Student: A lone arginine sits among acidic residues on the patch we want to bind, so the surface offers both charges at close range. The target is a predicted plasmid maintenance system antidote protein from Neptuniibacter, and the binder is a nanobody, numbered here sequentially along the chain.
Target sequence: MKILNGPPSVGEMIEELYLKPSRLDHSDAAEICQIDETLIGKIISGEEKIGYELAFKLAKGFNTTHSFWLNIQEDFDRADKGGSV
Starting nanobody: QVQLVESGGGLVQAGDSLRLACAASGITSGISYMGWFRQAPGKEREYIARIKIKDGSTYYADSVKGRYTISRDNAKNTAYLQMNSLKPEDTANYYCAALDLRLGNYGLDSPNYWGQGTQVTVSS

Folding the sequences together gives this model.
Amino acid sequence: MKILNGPPSVGEMIEELYLKPSRLDHSDAAEICQIDETLIGKIISGEEKIGYELAFKLAKGFNTTHSFWLNIQEDFDRADKGGSV
Amino acid sequence: QVQLVESGGGLVQAGDSLRLACAASGITSGISYMGWFRQAPGKEREYIARIKIKDGSTYYADSVKGRYTISRDNAKNTAYLQMNSLKPEDTANYYCAALDLRLGNYGLDSPNYWGQGTQVTVSS
């Protein structure tokens, strides 16, 4: 049996790197990334996984590469699957 | 581009009130926040208040909390700073600032647009 601390989720990275340091909320993230506010909330909570299109929007909004976000999602999913199996 | 013009500054006595206005013109539809900084002679610029244009939520520095109120009139693209119970230490140049989150600046100290400033002088 194992308990994993695991890599951060996409949502955790958005919160910790971009929102909390500047005292911004989810509607600000929506505006920064040009993502519907309901959808950005689901991304942050982990209810919605990101694909290529959302990764591109996050990249443009937060001035990163889209690969940055896709790798976060992939690392999270891999650790989660390993923890669940 | 956006231009910000402050008004309402002046010389007042301790205990008085003043109301500053900041009118935004140009392409204002993208403004996410409007706010106020002040700078007293020989001191660092201080971020004192901001208002989120979309929902009206506010932030105040501890130095002015309870005495200052920021508000907005979205139809006029104007933010107001009501300053009550003024003290000599409130003497400063007051600068309006605006932040457009879509321009990639989201630090509190890095607004996209600045006004020219309006002087507030509070005598004893």
What does the patch look like, and how do we know?

Tutor: The arginine is target R23, in a loop with S22, L24 and D25. Beside it, helices present D28, E31 and I32, with Y18 and F62 nearby. The structures are modelled, and the effect of each sequence change is inferred from how well a structure prediction model scores the interface; nothing is measured. In the starting model, binder Y33 and L101 cover L24 and D28, K52 forms salt bridges with D25 and D28, and R50 hydrogen-bonds to the backbone of R23. This design is the first parent.

Student: Trial 1 is L101V, in CDR3. What does a shorter greasy side chain do?

Tutor: It is predicted to be neutral, so the parent stays. L101 lies against target L24, D28 and I32; V101 still covers L24 and I32, and touches E31 instead of D28. The S32 hydrogen bond to E31 disappears. Probably enough nonpolar contact survives.

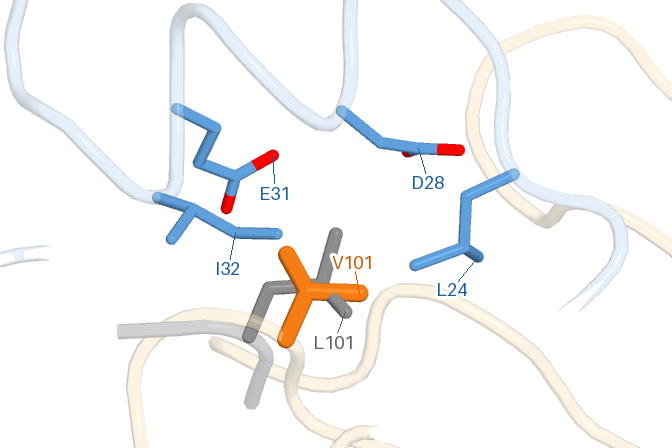
Close-up of L101V, with the old side chain gray, the new one orange and target residues L24, D28, E31 and I32 blue. Dashes in these pictures mark polar contacts in a single prediction; the text counts only contacts that most of the models share.

Student: Trial 2 is S32R, in CDR1, opposite target E31. What follows?

Tutor: Predicted affinity is essentially unchanged, and the parent is kept. S32 gives E31 a hydrogen bond; R32 gives it a salt bridge and more contact, and binder R102 gains a salt bridge to it too. Opposite charges suit each other, yet the extra pairing brings no predicted gain.

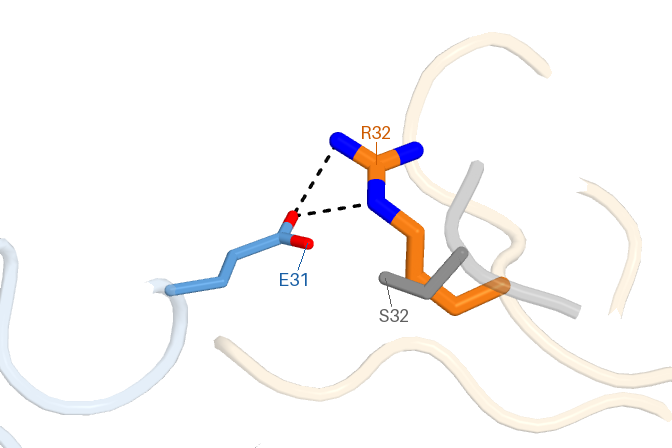
Close-up of S32R beside target residue E31.

Student: Trial 3 makes two CDR3 replacements, R102K+Y106N. How does the pair fare?

Tutor: The pair makes no real difference to predicted affinity, so neither is carried forward. R102 rests on target E31 and Q34, while K102 keeps only E31. Y106 covers Y18 and I32, and its backbone hydrogen-bonds to S22; N106 holds no steady contact. The contacts don't explain why that loss costs so little.

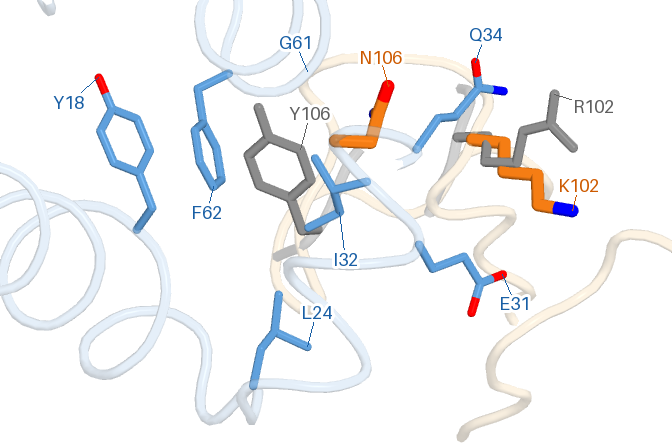
Close-up of R102K+Y106N, with target residues Y18, L24, E31, I32, Q34, G61 and F62.

Student: Trial 4 joins Y33R in CDR1 to K54N in CDR2. What is the result?

Tutor: It is predicted to destabilize the complex strongly, and the parent stays. Y33 lies on target L24 and D28 and hydrogen-bonds to D28; K54 only grazes S27. With both changed, the model finds no placement it trusts. Losing the aromatic ring at 33 may matter, but the pair can't divide the blame.

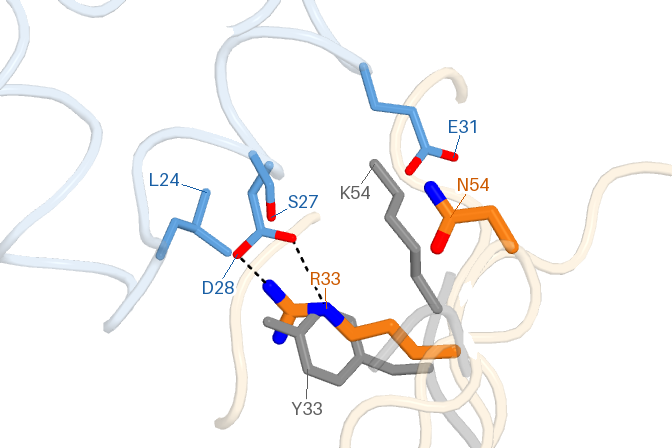
Close-up of Y33R+K54N, with target residues L24, S27, D28 and E31.

Student: Trial 5 changes K54 alone, as K54L. Does a greasy side chain serve there?

Tutor: This one is predicted to bind more weakly, so K54 remains. The lysine has only slight contact with target S27, and the leucine's placement is uncertain. One likely reason is the loss of a positive charge near an acidic surface.

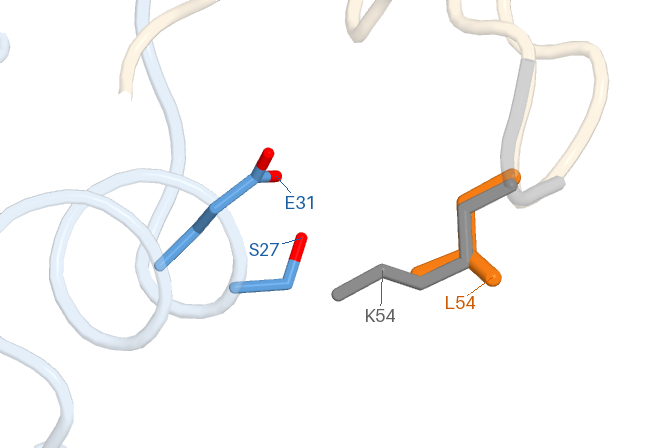
Close-up of K54L near target residues S27 and E31.

Student: Trial 6 is Y33D, which puts an acid where the CDR1 tyrosine meets L24 and D28. What happens?

Tutor: Predicted affinity falls sharply, and Y33 stays. The tyrosine offers both a ring for L24 and a hydrogen bond to D28. Aspartate has no ring and carries the same charge as D28, which probably explains why no reliable pose emerges.

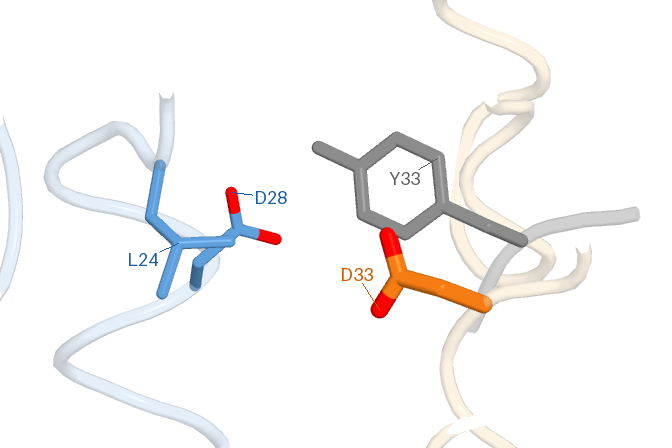
Close-up of Y33D, with target residues L24 and D28.

Student: Trial 7 combines K52F+Y59F, both in CDR2. What do the two phenylalanines do?

Tutor: Together they are predicted to be highly deleterious, and the parent is unchanged. K52 makes salt bridges with target D25 and D28 and hydrogen-bonds to S27; Y59 has only a light touch on R23. The variant's interface can't be modelled with confidence. Phenylalanine can't replace lysine's charge, a plausible cause, though Y59F changes too.

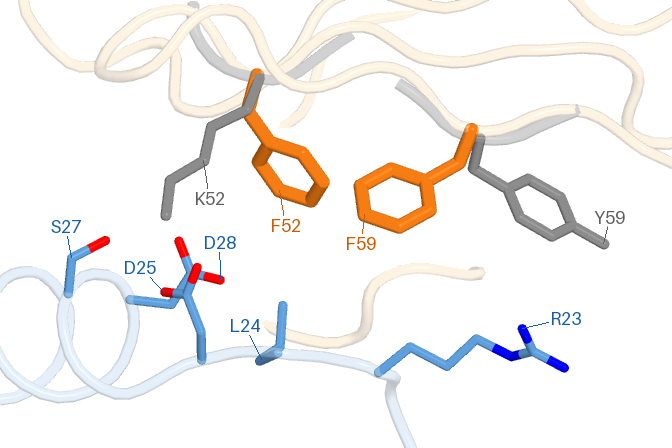
Close-up of K52F+Y59F laid onto the parent's pose, with target residues R23, L24, D25, S27 and D28.

Student: Trial 8 pairs L101W with Y106F in CDR3. Is more aromatic surface useful?

Tutor: Not in this pairing: it is predicted to bind far more weakly, and neither replacement is kept. L101 sits against L24, D28 and I32, and Y106 against Y18 and I32. The new side chains have no dependable position. Tryptophan may be too bulky for the leucine's place, but this trial doesn't isolate it.

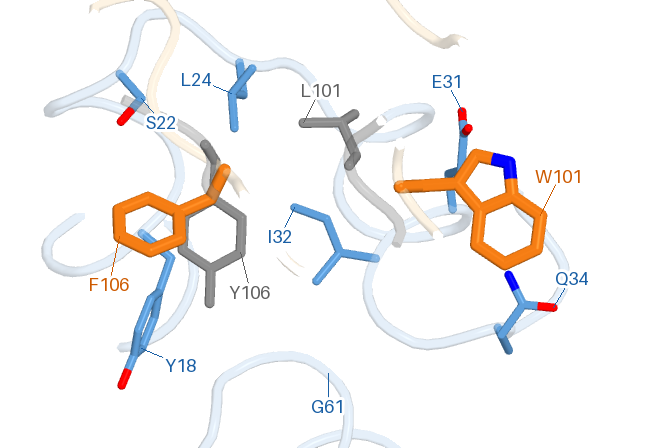
Close-up of L101W+Y106F laid onto the parent's pose, with target residues Y18, S22, L24, E31, I32, Q34 and G61.

Student: Trial 9 returns to CDR1 with S32Y. Can tyrosine take over from the small serine?

Tutor: The replacement is predicted to be deleterious, and S32 stays. Serine's hydrogen bond to target E31 gives way to an uncertain pose. Tyrosine adds bulk without the positive charge that lets arginine pair with E31, which may be why S32R is tolerated and S32Y isn't.

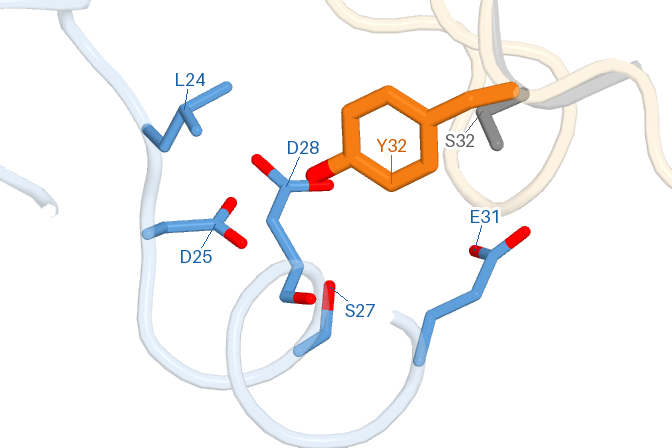
Close-up of S32Y laid onto the parent's pose, with target residues L24, D25, S27, D28 and E31.

Student: Trial 10 is S32V+L108Q, one replacement in CDR1 and one in CDR3. What comes of it?

Tutor: The pair is predicted to weaken binding, leaving the parent in place. V32 can't offer E31 a side-chain hydrogen bond, a likely handicap. L108 has only marginal contact with S22 and R23, so its share is unclear. Neither new side chain is placed confidently.

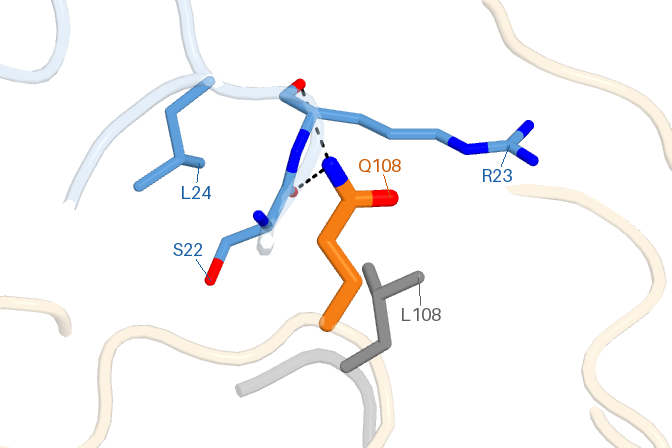
Close-up of L108Q, with target residues S22, R23 and L24.

Student: Trial 11 is Y106F+N112D, both in CDR3. What do these do?

Tutor: Predicted affinity increases, and both replacements enter the new parent. F106 keeps Y18 and I32, adds target F62, and retains the backbone hydrogen bond to S22. R50 also gains contact with R23. A less polar ring plausibly suits these neighbors, but D112, like N112, has no steady target contact, and the two effects aren't separated.

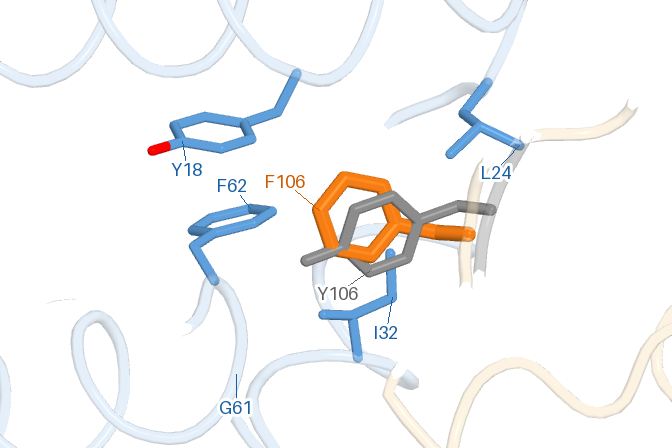
Close-up of Y106F, with target residues Y18, L24, I32, G61 and F62.

Student: On that parent, trial 12 tests K52Y+Y59P in CDR2. How does it turn out?

Tutor: The complex is predicted to be severely destabilized, so both originals stay. K52's salt bridges to D25 and D28 again have no charged substitute, which may be the main loss. Y59 now rests on R23, and proline gives up that ring as well. No trustworthy pose results, and the shares can't be split.

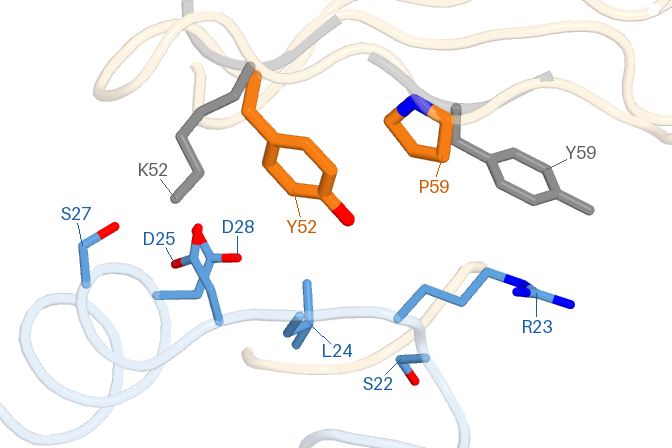
Close-up of K52Y+Y59P laid onto the parent's pose, with target residues S22, R23, L24, D25, S27 and D28.

Student: Trial 13 is D55T+Y59R. D55 is uncomfortably near target D25, and Y59 lies on R23. What changes?

Tutor: Predicted affinity decreases, and the parent holds. T55 removes the like-charge proximity, but R59 sets a second positive charge beside R23, a probable drawback. R50 loses its contact with R23 and its hydrogen bond to the backbone of S22, and K52 loses its salt bridge to D25. The trial doesn't say which replacement is responsible.

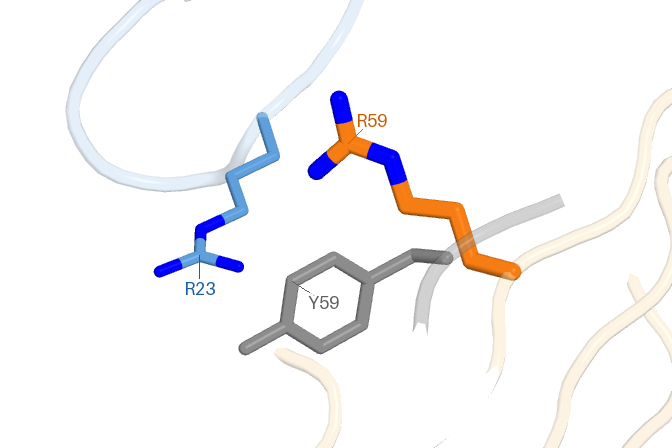
Close-up of Y59R beside target residue R23.

Student: Trial 14 is Y33R by itself. What does it show without K54N?

Tutor: Alone, it is predicted to be strongly deleterious, and Y33 stays. Arginine could attract D28, yet no firm pose appears in place of the tyrosine's contacts with L24 and D28. So charge alone seems a poor substitute for the ring. K54N's part in the earlier pair remains unknown.

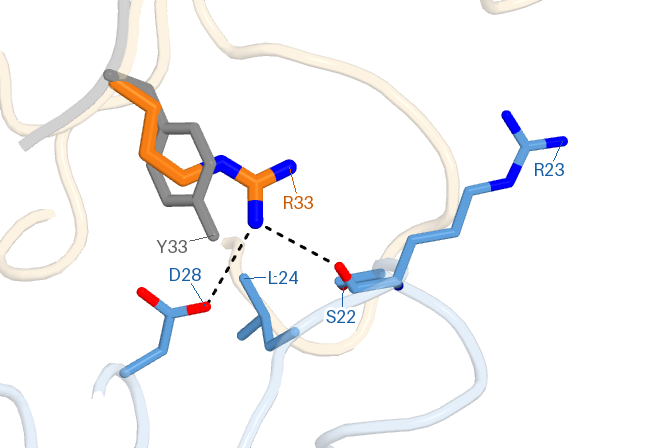
Close-up of Y33R, with target residues S22, R23, L24 and D28.

Student: Trial 15 is P111A, in a part of CDR3 that has no steady target contact. Does it matter?

Tutor: It is predicted to be beneficial, and A111 joins the parent. Alanine doesn't touch the target either, so the contacts offer no explanation. An effect on the loop itself is possible, but nothing here shows one.

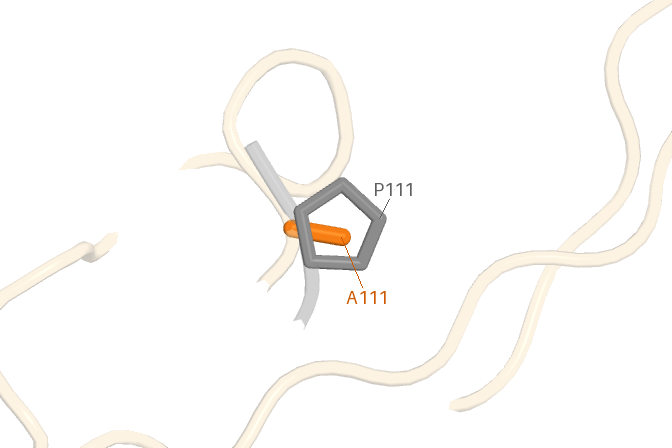
Close-up of P111A, where no target residue is close enough to be drawn.

Student: Trial 16 is Y33N, small and polar but uncharged. How does that compare?

Tutor: It is predicted to bind much more weakly, so the parent stands. Asparagine is polar but lacks the ring that covers L24, and its pose is unreliable. Positive, negative and neutral replacements at 33 now share one deficit: none is aromatic.

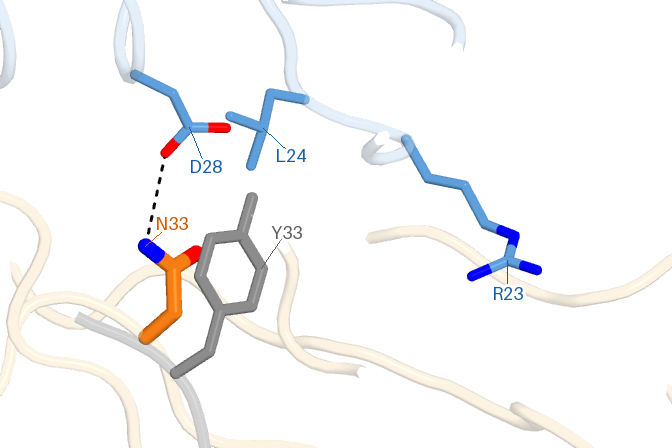
Close-up of Y33N, with target residues R23, L24 and D28.

Student: Trial 17 is Y59D+S110D, in CDR2 and CDR3. What happens near R23?

Tutor: The pair is predicted to bind more tightly, and both replacements are carried forward. Y59 covers R23 and hydrogen-bonds to it; D59 forms a salt bridge instead, a natural match of charges. R50 now also sits near R23's like charge. D110 has no steady target contact, so its contribution is open.

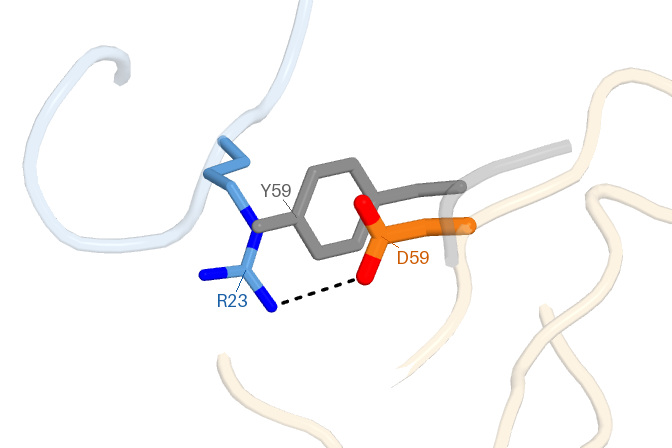
Close-up of Y59D beside target residue R23.

Student: Trial 18 is L101S, a small polar residue in the middle of the CDR3 contact. What does it do?

Tutor: Predicted affinity drops steeply, and L101 remains. Leucine covers L24, D28 and I32, whereas serine has little nonpolar surface to offer, and its pose is unconvincing. Valine, still greasy, is tolerated here.

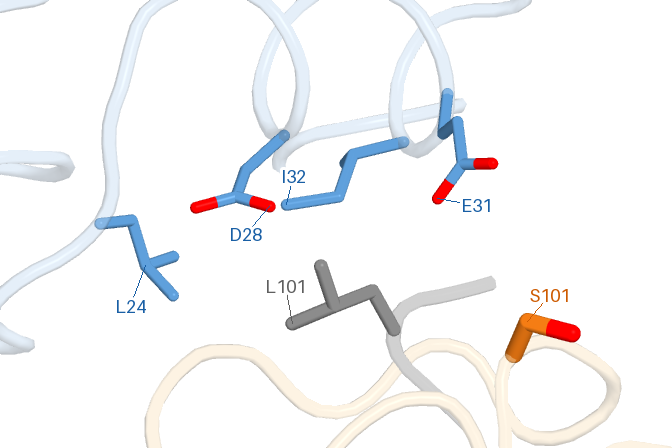
Close-up of L101S, with target residues L24, D28, E31 and I32.

Student: Trial 19 is R50N in CDR2. R50 sits close to R23, so is removing its charge a help?

Tutor: No, the replacement is predicted to be very damaging, and R50 stays. Its side chain hydrogen-bonds to the backbone of S22 and R23 and lies along R23. N50 has no steady contact, although binder Y47 moves onto R23. The shorter side chain probably can't reach the same partners.

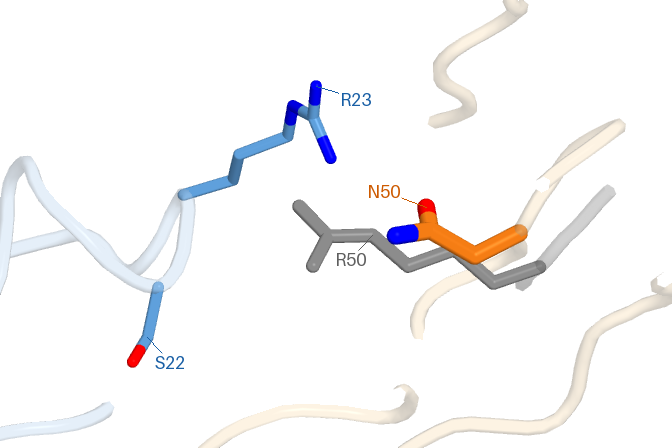
Close-up of R50N, with target residues S22 and R23.

Student: Which design is best overall, and what does it carry?

Tutor: It is the parent from trial 17, with Y59D, Y106F, S110D, P111A and N112D. Its predicted affinity is far above the starting design's, and its interface is modelled confidently. K54 now forms a salt bridge with E31.
Best design: QVQLVESGGGLVQAGDSLRLACAASGITSGISYMGWFRQAPGKEREYIARIKIKDGSTDYADSVKGRYTISRDNAKNTAYLQMNSLKPEDTANYYCAALDLRLGNFGLDDADYWGQGTQVTVSS

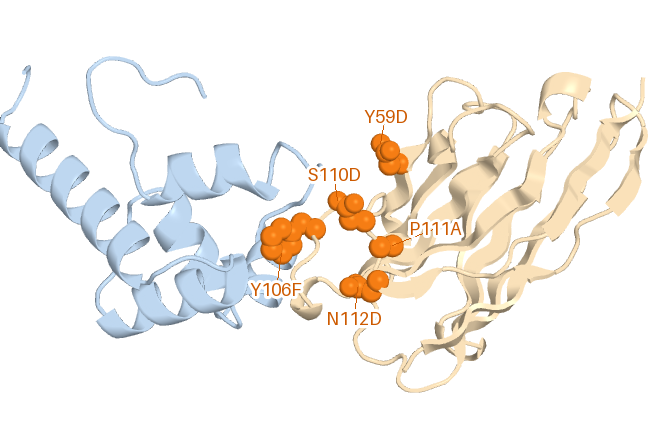
The whole complex, with the target pale blue, the binder pale orange and the side chains that differ from the start shown as orange spheres.

Student: So what does this target want from a binder?

Tutor: The predictions favor an aromatic residue at 33, where tyrosine meets L24 and D28; arginine, aspartate and asparagine all fare far worse. At 101 they favor a medium-sized greasy side chain: leucine or valine, not serine, with tryptophan doubtful because it is tested only alongside Y106F.

Arginine at 50 looks important for reaching the backbone of S22 and R23. Lysine at 52 appears to answer D25 and D28, though both of its aromatic substitutes come with changes at 59. Lysine is also preferred to leucine at 54. At 32, serine or arginine can serve E31; tyrosine does worse, as does valine when joined to L108Q.

Near R23, an acid at 59 looks promising and a second arginine doubtful, but each is tested with a partner. Position 106 seems forgiving: phenylalanine appears in a gain and in a loss, and asparagine is neutral beside R102K. P111A helps for no visible reason, and the aspartates at 110 and 112 remain unproven individually.

In short, the predictions favor keeping the ring at 33 and the greasy contact at 101, setting positive charges against D25, D28 and E31, and offering R23 a negative one.